A tryptophan is the most distinctive residue of this site: a broad aromatic side chain on a target helix, with leucine, phenylalanine and tyrosine nearby and charged residues further along. The target is a DUF3284 domain-containing protein from Enterococcus. The binder is a minibinder of 66 residues built around two helices. What side chains does such a surface ask for? Every pose, contact and ranking below is computed from a modelled interface, not measured, so whether any of these designs really binds is unknown.

Target sequence: MKLKRVLPIEENEFYNYLESELLNDSSHTNTSVNKIEKGMTYSKIEPKTHLQINVLVKDYQRGHVYEVAIDSLYEKLTIKYQTKPTKEGLQIVFEQHIASFQESKQNRWLKWFSEGVYLGRMSDTLFDIQKKIEKSRVISS

Starting binder: MTMIDLQLIEAILFRQVPQKAESVLKNNGPNGDSFPEVILLFAQFNAERDQIRREAEEEREREERQ

Co-folded model of the target and the binder:
Amino acid sequence: MKLKRVLPIEENEFYNYLESELLNDSSHTNTSVNKIEKGMTYSKIEPKTHLQINVLVKDYQRGHVYEVAIDSLYEKLTIKYQTKPTKEGLQIVFEQHIASFQESKQNRWLKWFSEGVYLGRMSDTLFDIQKKIEKSRVISS
Amino acid sequence: MTMIDLQLIEAILFRQVPQKAESVLKNNGPNGDSFPEVILLFAQFNAERDQIRREAEEEREREERQ
Repeated sequence: MKLKRVLPIEENEFYNYLESELLNDSSHTNTSVNKIEKGMTYSKIEPKTHLQINVLVKDYQRGHVYEVAIDSLYEKLTIKYQTKPTKEGLQIVFEQHIASFQESKQNRWLKWFSEGVYLGRMSDTLFDIQKKIEKSRVISS
Repeated sequence: MTMIDLQLIEAILFRQVPQKAESVLKNNGPNGDSFPEVILLFAQFNAERDQIRREAEEEREREERQ
């Protein structure tokens, strides 16, 4: 699934957010790296569910692309952001691939409805990122 | 719970919905009155997602106050 949006945020704000989230997530491991680069990987156990999660940075170029693979026993997920600054804001192309997701072959209404719900959840994710960045601005000021 | 955790957990919860919805439509026959049941399945998963997100935000707020 792929979603394109222009958010009223700055490029540095978006990549600072992405880096902060990933570095914070990796802090539960023996990875003591202060920067993110392609090929970075770590494993963790989610404390509430006890699910083992493996994370791989498939691509990272600050200002251009962020792509991670998130793997567990139950699901494999790839998340990719591609960005371009514009005069209206930051253009973000958000791609999310869930390995087990299959479109209905028997019912076109179910296919459309499922895709609409999935895109709506992706849109919510971008909105939540914007809100967290806006909150960070207020605290810093 | 981090954004990485939330995205994976939400993907796990969501992967079953198309399969369950297809089973409901198949068992009720073609073009049966199954759309309310499908909508309910998606609403239940959205409620679970929203609950998990609220709990993660509350946990983060507690950590910030310490």

In the target, the tryptophan is Trp109. Each trial makes one edit to the running best, the leading design at that point.

### Trial 1: glutamine in place of Asn46

Asn46 lies on the binder's second helix. Glutamine keeps the amide and adds length. Does the extra reach matter?

Prediction: the edit is neutral, and the running best stays as it was. Neither version settles into a pose that can be trusted, so there are no contacts from which to judge residue 46.

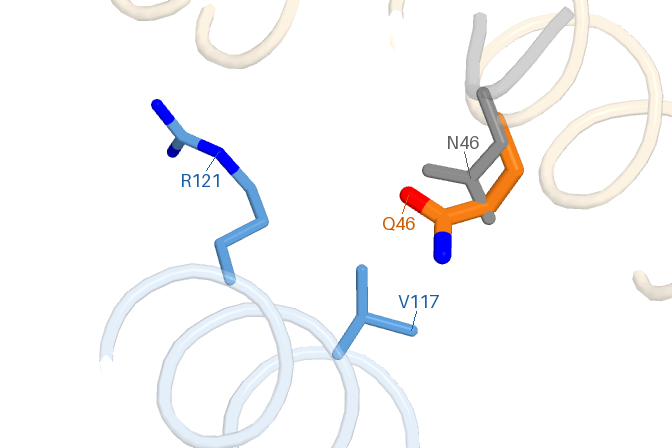
Glutamine in place of Asn46, with the old side chain gray, the new one orange and the target's Val117 and Arg121 blue. In every panel, a dashed line is a polar contact in that particular model; the discussion ignores those that don't recur across predictions.

### Trial 2: methionine in place of Val38

Val38 is also on the second helix. Methionine is still greasy, but longer and more flexible. Is that an advantage?

Prediction: neutral again, so valine stays. The binder still lacks a reliable placement with either side chain, and the model cannot say what residue 38 would touch.

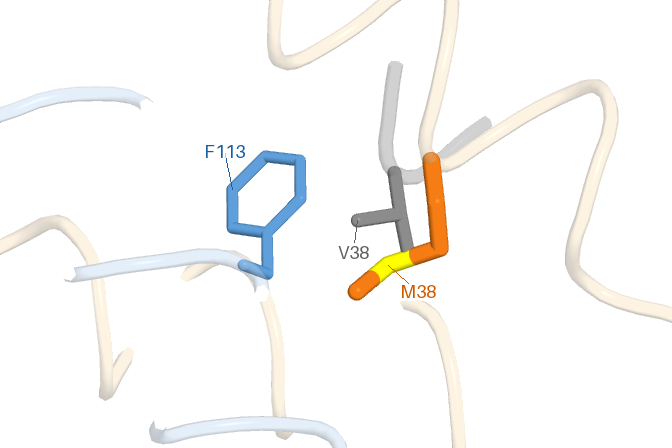
Methionine in place of Val38, with the old binder laid onto the new pose and the target's Phe113 drawn.

### Trial 3: glutamine in place of Glu22

Glu22 sits on the first helix. Glutamine has nearly the same shape but no negative charge. What does removing the charge do?

Prediction: the edit is strongly beneficial and becomes the running best. The binder now has a confident pose, in which Gln22 rests against the target's Gln106. An uncharged polar side chain probably suits that polar neighbor better, though one contact hardly explains so large a gain.

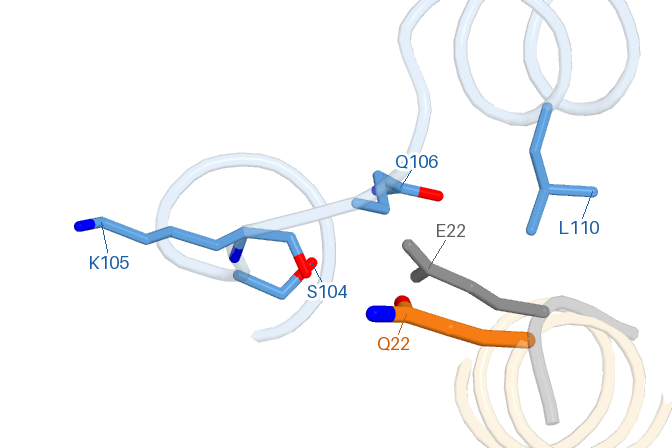
Glutamine in place of Glu22, with the target's Ser104, Lys105, Gln106 and Leu110 drawn.

### Trial 4: methionine in place of Val38

This is the edit from trial 2, now made on a binder that carries Gln22. Does the new background change the answer?

Prediction: it ranks far lower, and valine is kept. In the running best, Val38 lies against the target's Trp109; with methionine, the confident pose disappears. The compact valine may simply fit better beside that large ring.

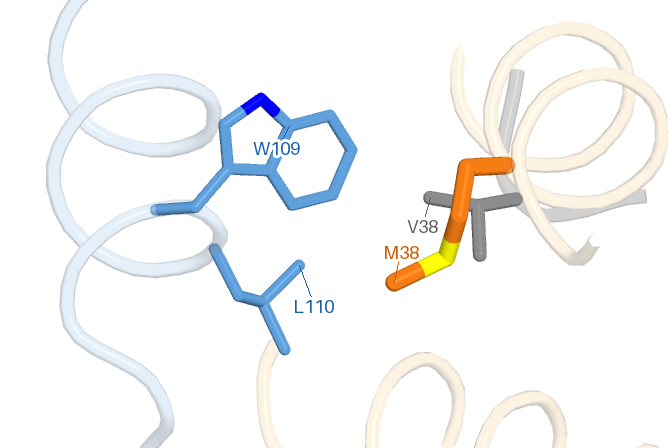
Methionine in place of Val38, with the variant laid onto the earlier design's pose and the target's Trp109 and Leu110 drawn.

### Trial 5: isoleucine in place of Val38

Isoleucine is greasy and branched like valine, and one carbon larger. Can the same position accept it?

Prediction: yes, with a neutral result, so the running best does not change. Contact moves from the target's Trp109 to its Phe113. Elsewhere, the binder's Leu25 gains Asn107 and Leu110, while its Phe14 loses Ile98. One greasy contact seems to stand in for another.

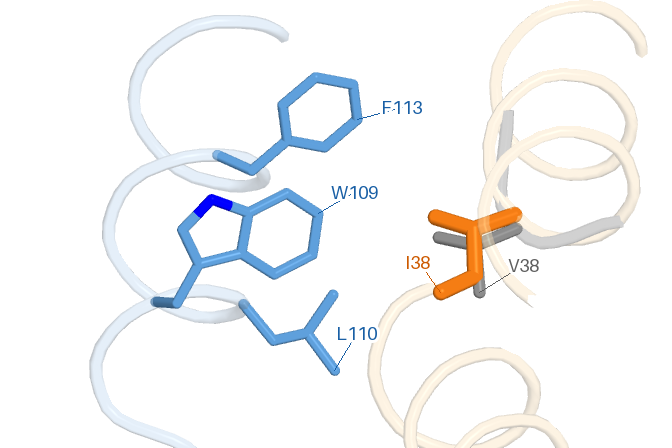
Isoleucine in place of Val38, with the target's Trp109, Leu110 and Phe113 drawn.

### Trial 6: lysine in place of Arg60

Arg60 is near the far end of the second helix. Lysine keeps the positive charge. Is charge all that counts here?

Prediction: about level with the running best, which keeps arginine. Arg60 forms a salt bridge with the target's Glu21 but also sits near Lys132, a like charge. Lys60 loses the salt bridge and only grazes Lys132. The lost attraction and the eased repulsion may roughly cancel.

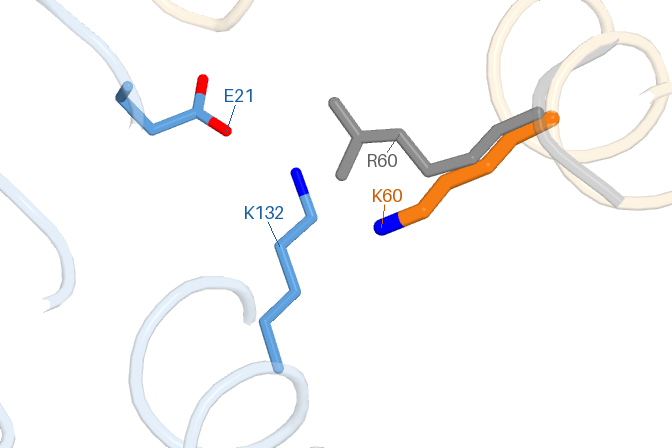
Lysine in place of Arg60, with the target's Glu21 and Lys132 drawn.

### Trial 7: asparagine in place of Glu59

Asparagine is shorter than glutamate and uncharged. What happens when the acid on the second helix goes?

Prediction: strongly deleterious, so glutamate stays. Glu59 has a salt bridge with the target's Lys48, and Asn59 holds no lasting contact. The binder's Ile9 reaches Lys48 and its Leu25 reaches Trp109, but Arg49 loses its packing against Asp124. The likely reason is that asparagine has no charge to pair with lysine.

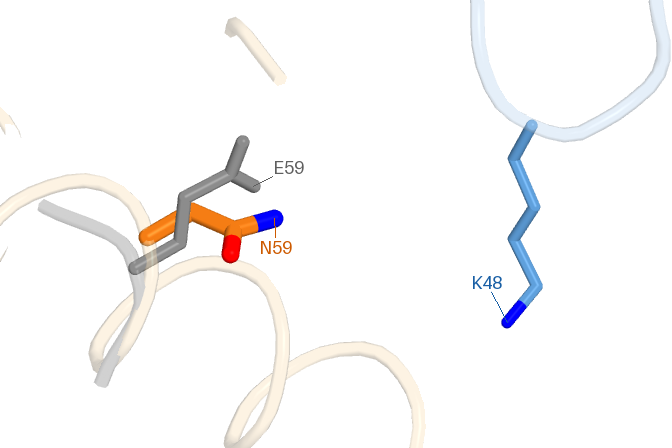
Asparagine in place of Glu59, with the target's Lys48 drawn.

### Trial 8: serine in place of Ala21

Ala21 is on the first helix. Serine is barely larger but brings a hydroxyl. Does so small an edit register?

Prediction: it ranks far lower and is not carried forward. Yet residue 21 touches the target's Leu110 before and after. Elsewhere, the binder's Arg49 trades packing on Asp124 for a hydrogen bond to Thr125, Asp50 gains a salt bridge with Arg121, and Arg53 comes near that same arginine, a like charge. These shifts do not account for the size of the drop.

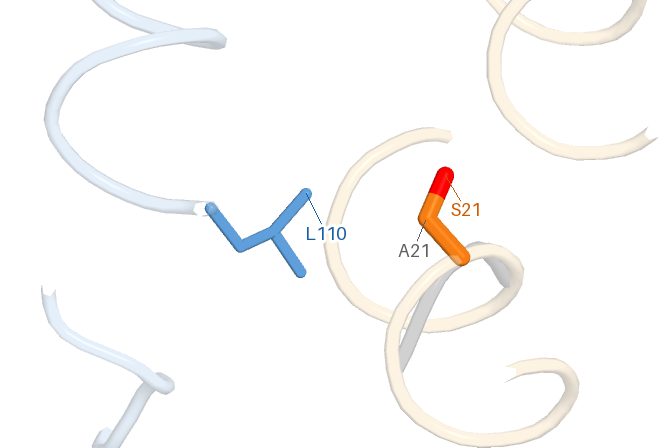
Serine in place of Ala21, with the target's Leu110 drawn.

### Trial 9: methionine in place of Glu10

Glu10, on the first helix, is charged; methionine is greasy. Would this surface welcome the trade?

Prediction: no, the edit is strongly deleterious, and glutamate remains. Glu10 makes only light contact with the target's Tyr118 and Thr125, but the methionine version loses its dependable pose altogether. Such slight contacts do not explain the fall.

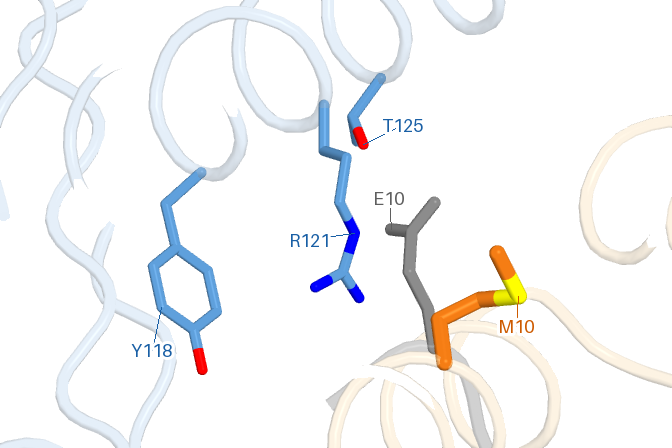
Methionine in place of Glu10, with the target's Tyr118, Arg121 and Thr125 drawn.

### Trial 10: isoleucine in place of Phe35

Phe35 starts the second helix. Isoleucine is greasy but has no ring. Is the ring needed?

Prediction: apparently not, since the edit is neutral; the running best keeps phenylalanine. Phe35 lies on the target's Trp109, whereas Ile35 finds no stable partner, and the binder's Ile39 also lets go of Phe113. The rest of the interface presumably makes up for both.

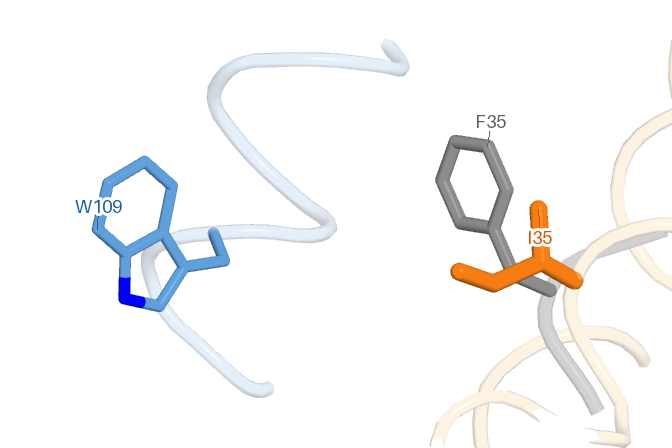
Isoleucine in place of Phe35, with the target's Trp109 drawn.

### Trial 11: lysine in place of Gln22

The glutamine from trial 3 now gives way to a longer, positively charged side chain. Can position 22 use it?

Prediction: deleterious, so glutamine stays. Lys22 gives up the target's Gln106 for a hydrogen bond to the backbone of Lys105. Three other binder contacts vanish: Ile39 with Phe113, Asn46 with Arg121, and Arg49 packing on Asp124. The new bond does not seem to repay those losses.

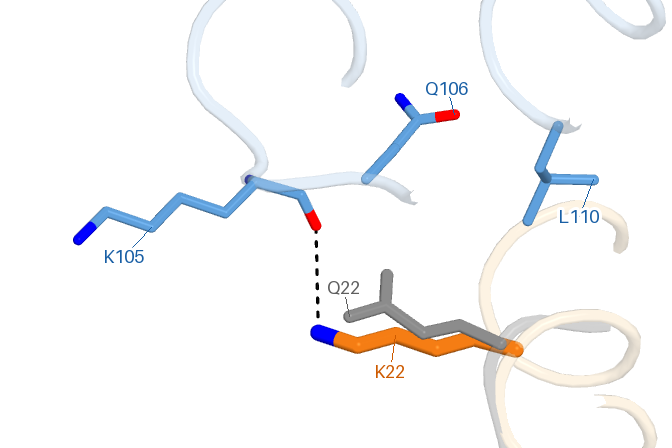
Lysine in place of Gln22, with the target's Lys105, Gln106 and Leu110 drawn.

### Trial 12: methionine in place of Phe14

Phe14 is in the middle of the first helix. Can a flexible greasy chain replace its ring?

Prediction: it ranks far lower, and phenylalanine is kept. Phe14 touches the target's Ile98, Phe101, Ser114 and Tyr118; with methionine, no trustworthy pose remains. Methionine lacks the aromatic ring that probably suits this largely greasy pocket.

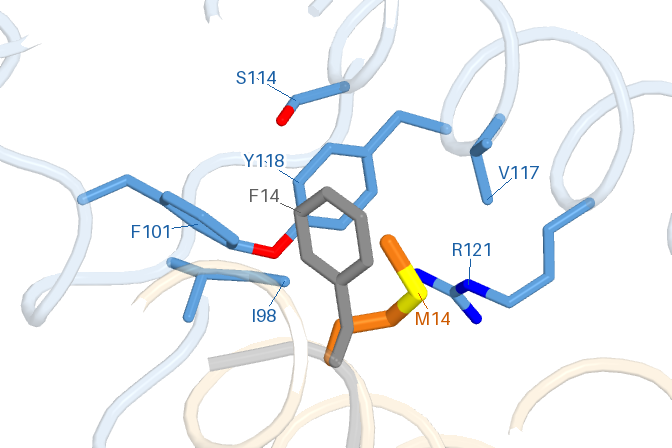
Methionine in place of Phe14, with the target's Ile98, Phe101, Ser114, Val117, Tyr118 and Arg121 drawn.

### Trial 13: glutamate in place of Asp5

Asp5 is near the start of the first helix. Glutamate carries the same charge on a longer arm. Does the length help?

Prediction: beneficial, and glutamate joins the running best. Its own contacts do not change: a salt bridge with the target's Lys44, packing on Glu46, and like charges nearby at Asp25 and Glu46. The one gain is the binder's Ile4 against Leu22, a greasy pairing that may contribute.

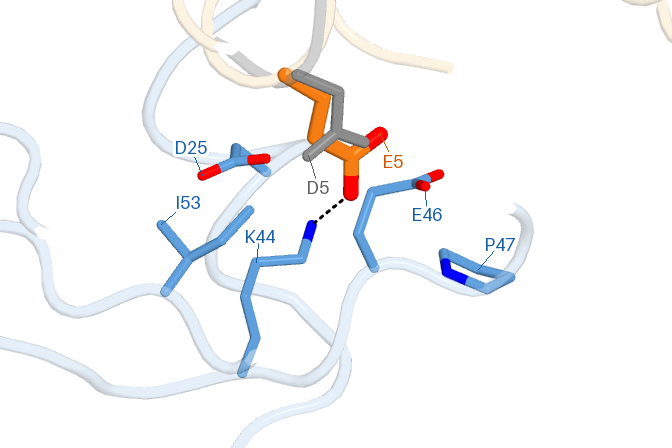
Glutamate in place of Asp5, with the target's Asp25, Lys44, Glu46, Pro47 and Ile53 drawn.

### Trial 14: lysine in place of Glu57

This edit reverses the charge on the second helix. How does the target respond?

Prediction: the edit is deleterious, and glutamate stays. Glu57 lightly brushes the target's Lys132, and Lys57 keeps no steady contact, although the binder's Ile12 gains Glu75. A positive side chain is probably unwelcome near another lysine.

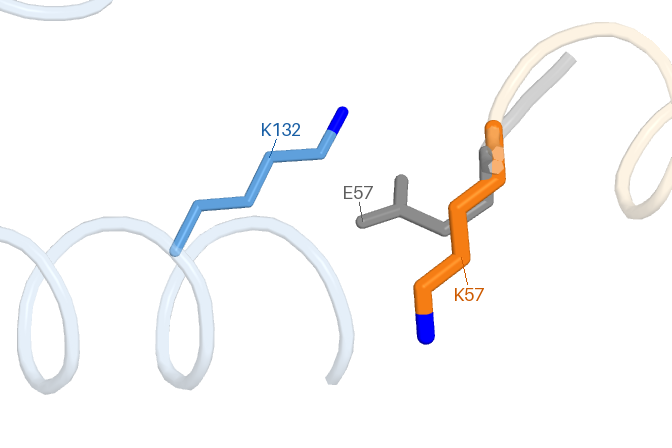
Lysine in place of Glu57, with the target's Lys132 drawn.

### Trial 15: lysine in place of Arg49

Both side chains are positive. Is arginine on the second helix doing anything lysine cannot?

Prediction: it seems so, as the edit ranks far lower and arginine remains. Arg49 has a salt bridge with the target's Asp124 and packs on it; Lys49 loses both. It still lies against Arg121, a like charge. The binder's Asp50 gains a salt bridge with Arg121, but Phe45 loses Val117. Arginine's larger charged group probably holds Asp124 better.

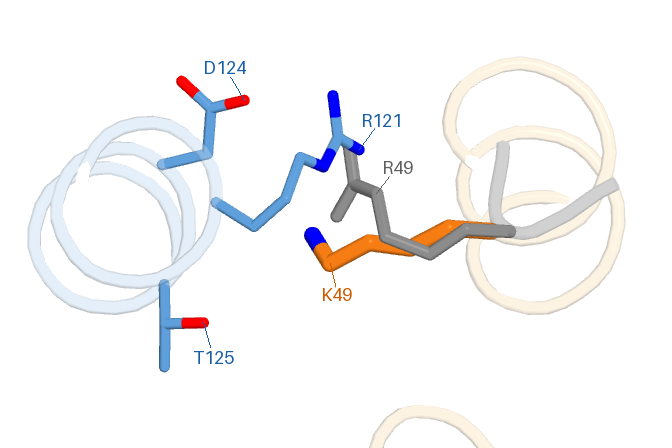
Lysine in place of Arg49, with the target's Arg121, Asp124 and Thr125 drawn.

### Trial 16: asparagine in place of Pro18

Pro18 is on the first helix. Asparagine swaps a greasy ring for a polar amide. Which suits the site?

Prediction: asparagine, by a wide margin, and it enters the running best. Pro18 packs on the target's Phe101; Asn18 instead hydrogen-bonds to Ser114, which proline's side chain cannot do. The binder's Gln22 gains a hydrogen bond to Gln106, and Leu25 gains Asn107 and Leu110. Met3's backbone bond to Glu21 and Phe45's contact with Arg121 are lost.

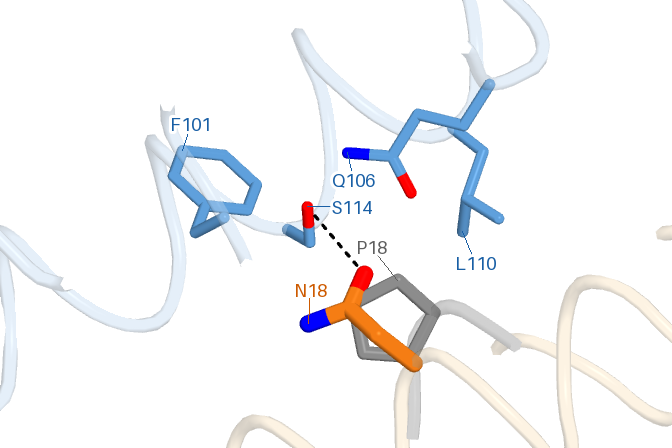
Asparagine in place of Pro18, with the target's Phe101, Gln106, Leu110 and Ser114 drawn.

### Trial 17: serine in place of Ala21

The edit from trial 8 returns on a binder that now has Glu5 and Asn18. Is the verdict the same?

Prediction: this time it is neutral, and alanine stays. Residue 21 still touches the target's Leu110, while the binder's Gln22 loses its hydrogen bond to Gln106. The contacts do not show why the background matters so much.

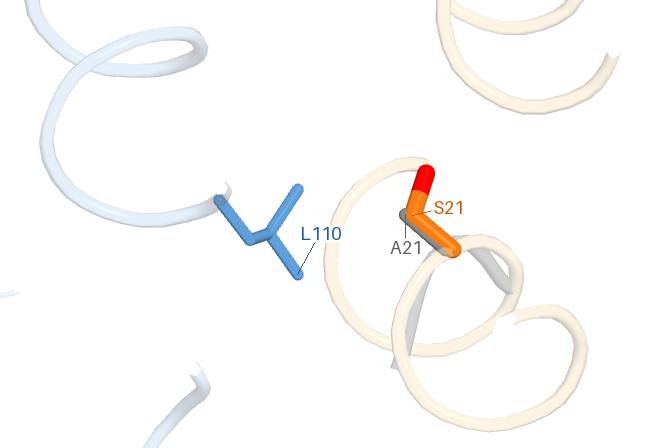
Serine in place of Ala21, with the target's Leu110 drawn.

### The overall best

The overall best is the running best from trial 16, with Glu5, Asn18 and Gln22. It is predicted to rank far above the starting binder, and its pose is confident.

Final binder: MTMIELQLIEAILFRQVNQKAQSVLKNNGPNGDSFPEVILLFAQFNAERDQIRREAEEEREREERQ

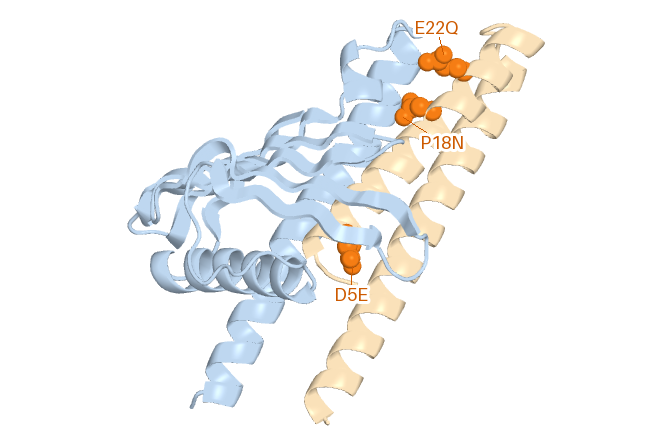
The whole final complex, with the target pale blue, the binder pale orange and the side chains that differ from the start as orange spheres.

### What this target wants from a binder

The predictions favor a greasy core with polar and charged contacts around it. On the first helix, Phe14 calls for an aromatic ring against the target's Ile98, Phe101 and Tyr118. On the second, position 38 wants a compact branched side chain, valine or isoleucine, near Trp109 and Phe113; methionine is best avoided there. Phe42 also packs among Leu110, Phe113 and Val117, though it was never varied. Phe35 touches Trp109 but looks replaceable.

Around that core, position 22 favors neutral glutamine over glutamate or lysine, and position 18 favors asparagine, which can reach Ser114. Position 5 wants an acid near Lys44, preferably glutamate. Position 49 wants arginine for Asp124, not merely a positive charge. At 60, either arginine or lysine will do.

Acids are also favored at 10, 57 and 59, but with less certainty about why: none of the three makes a listed contact in the final model. Serine at 21 depends on the background, so alanine is the safer choice.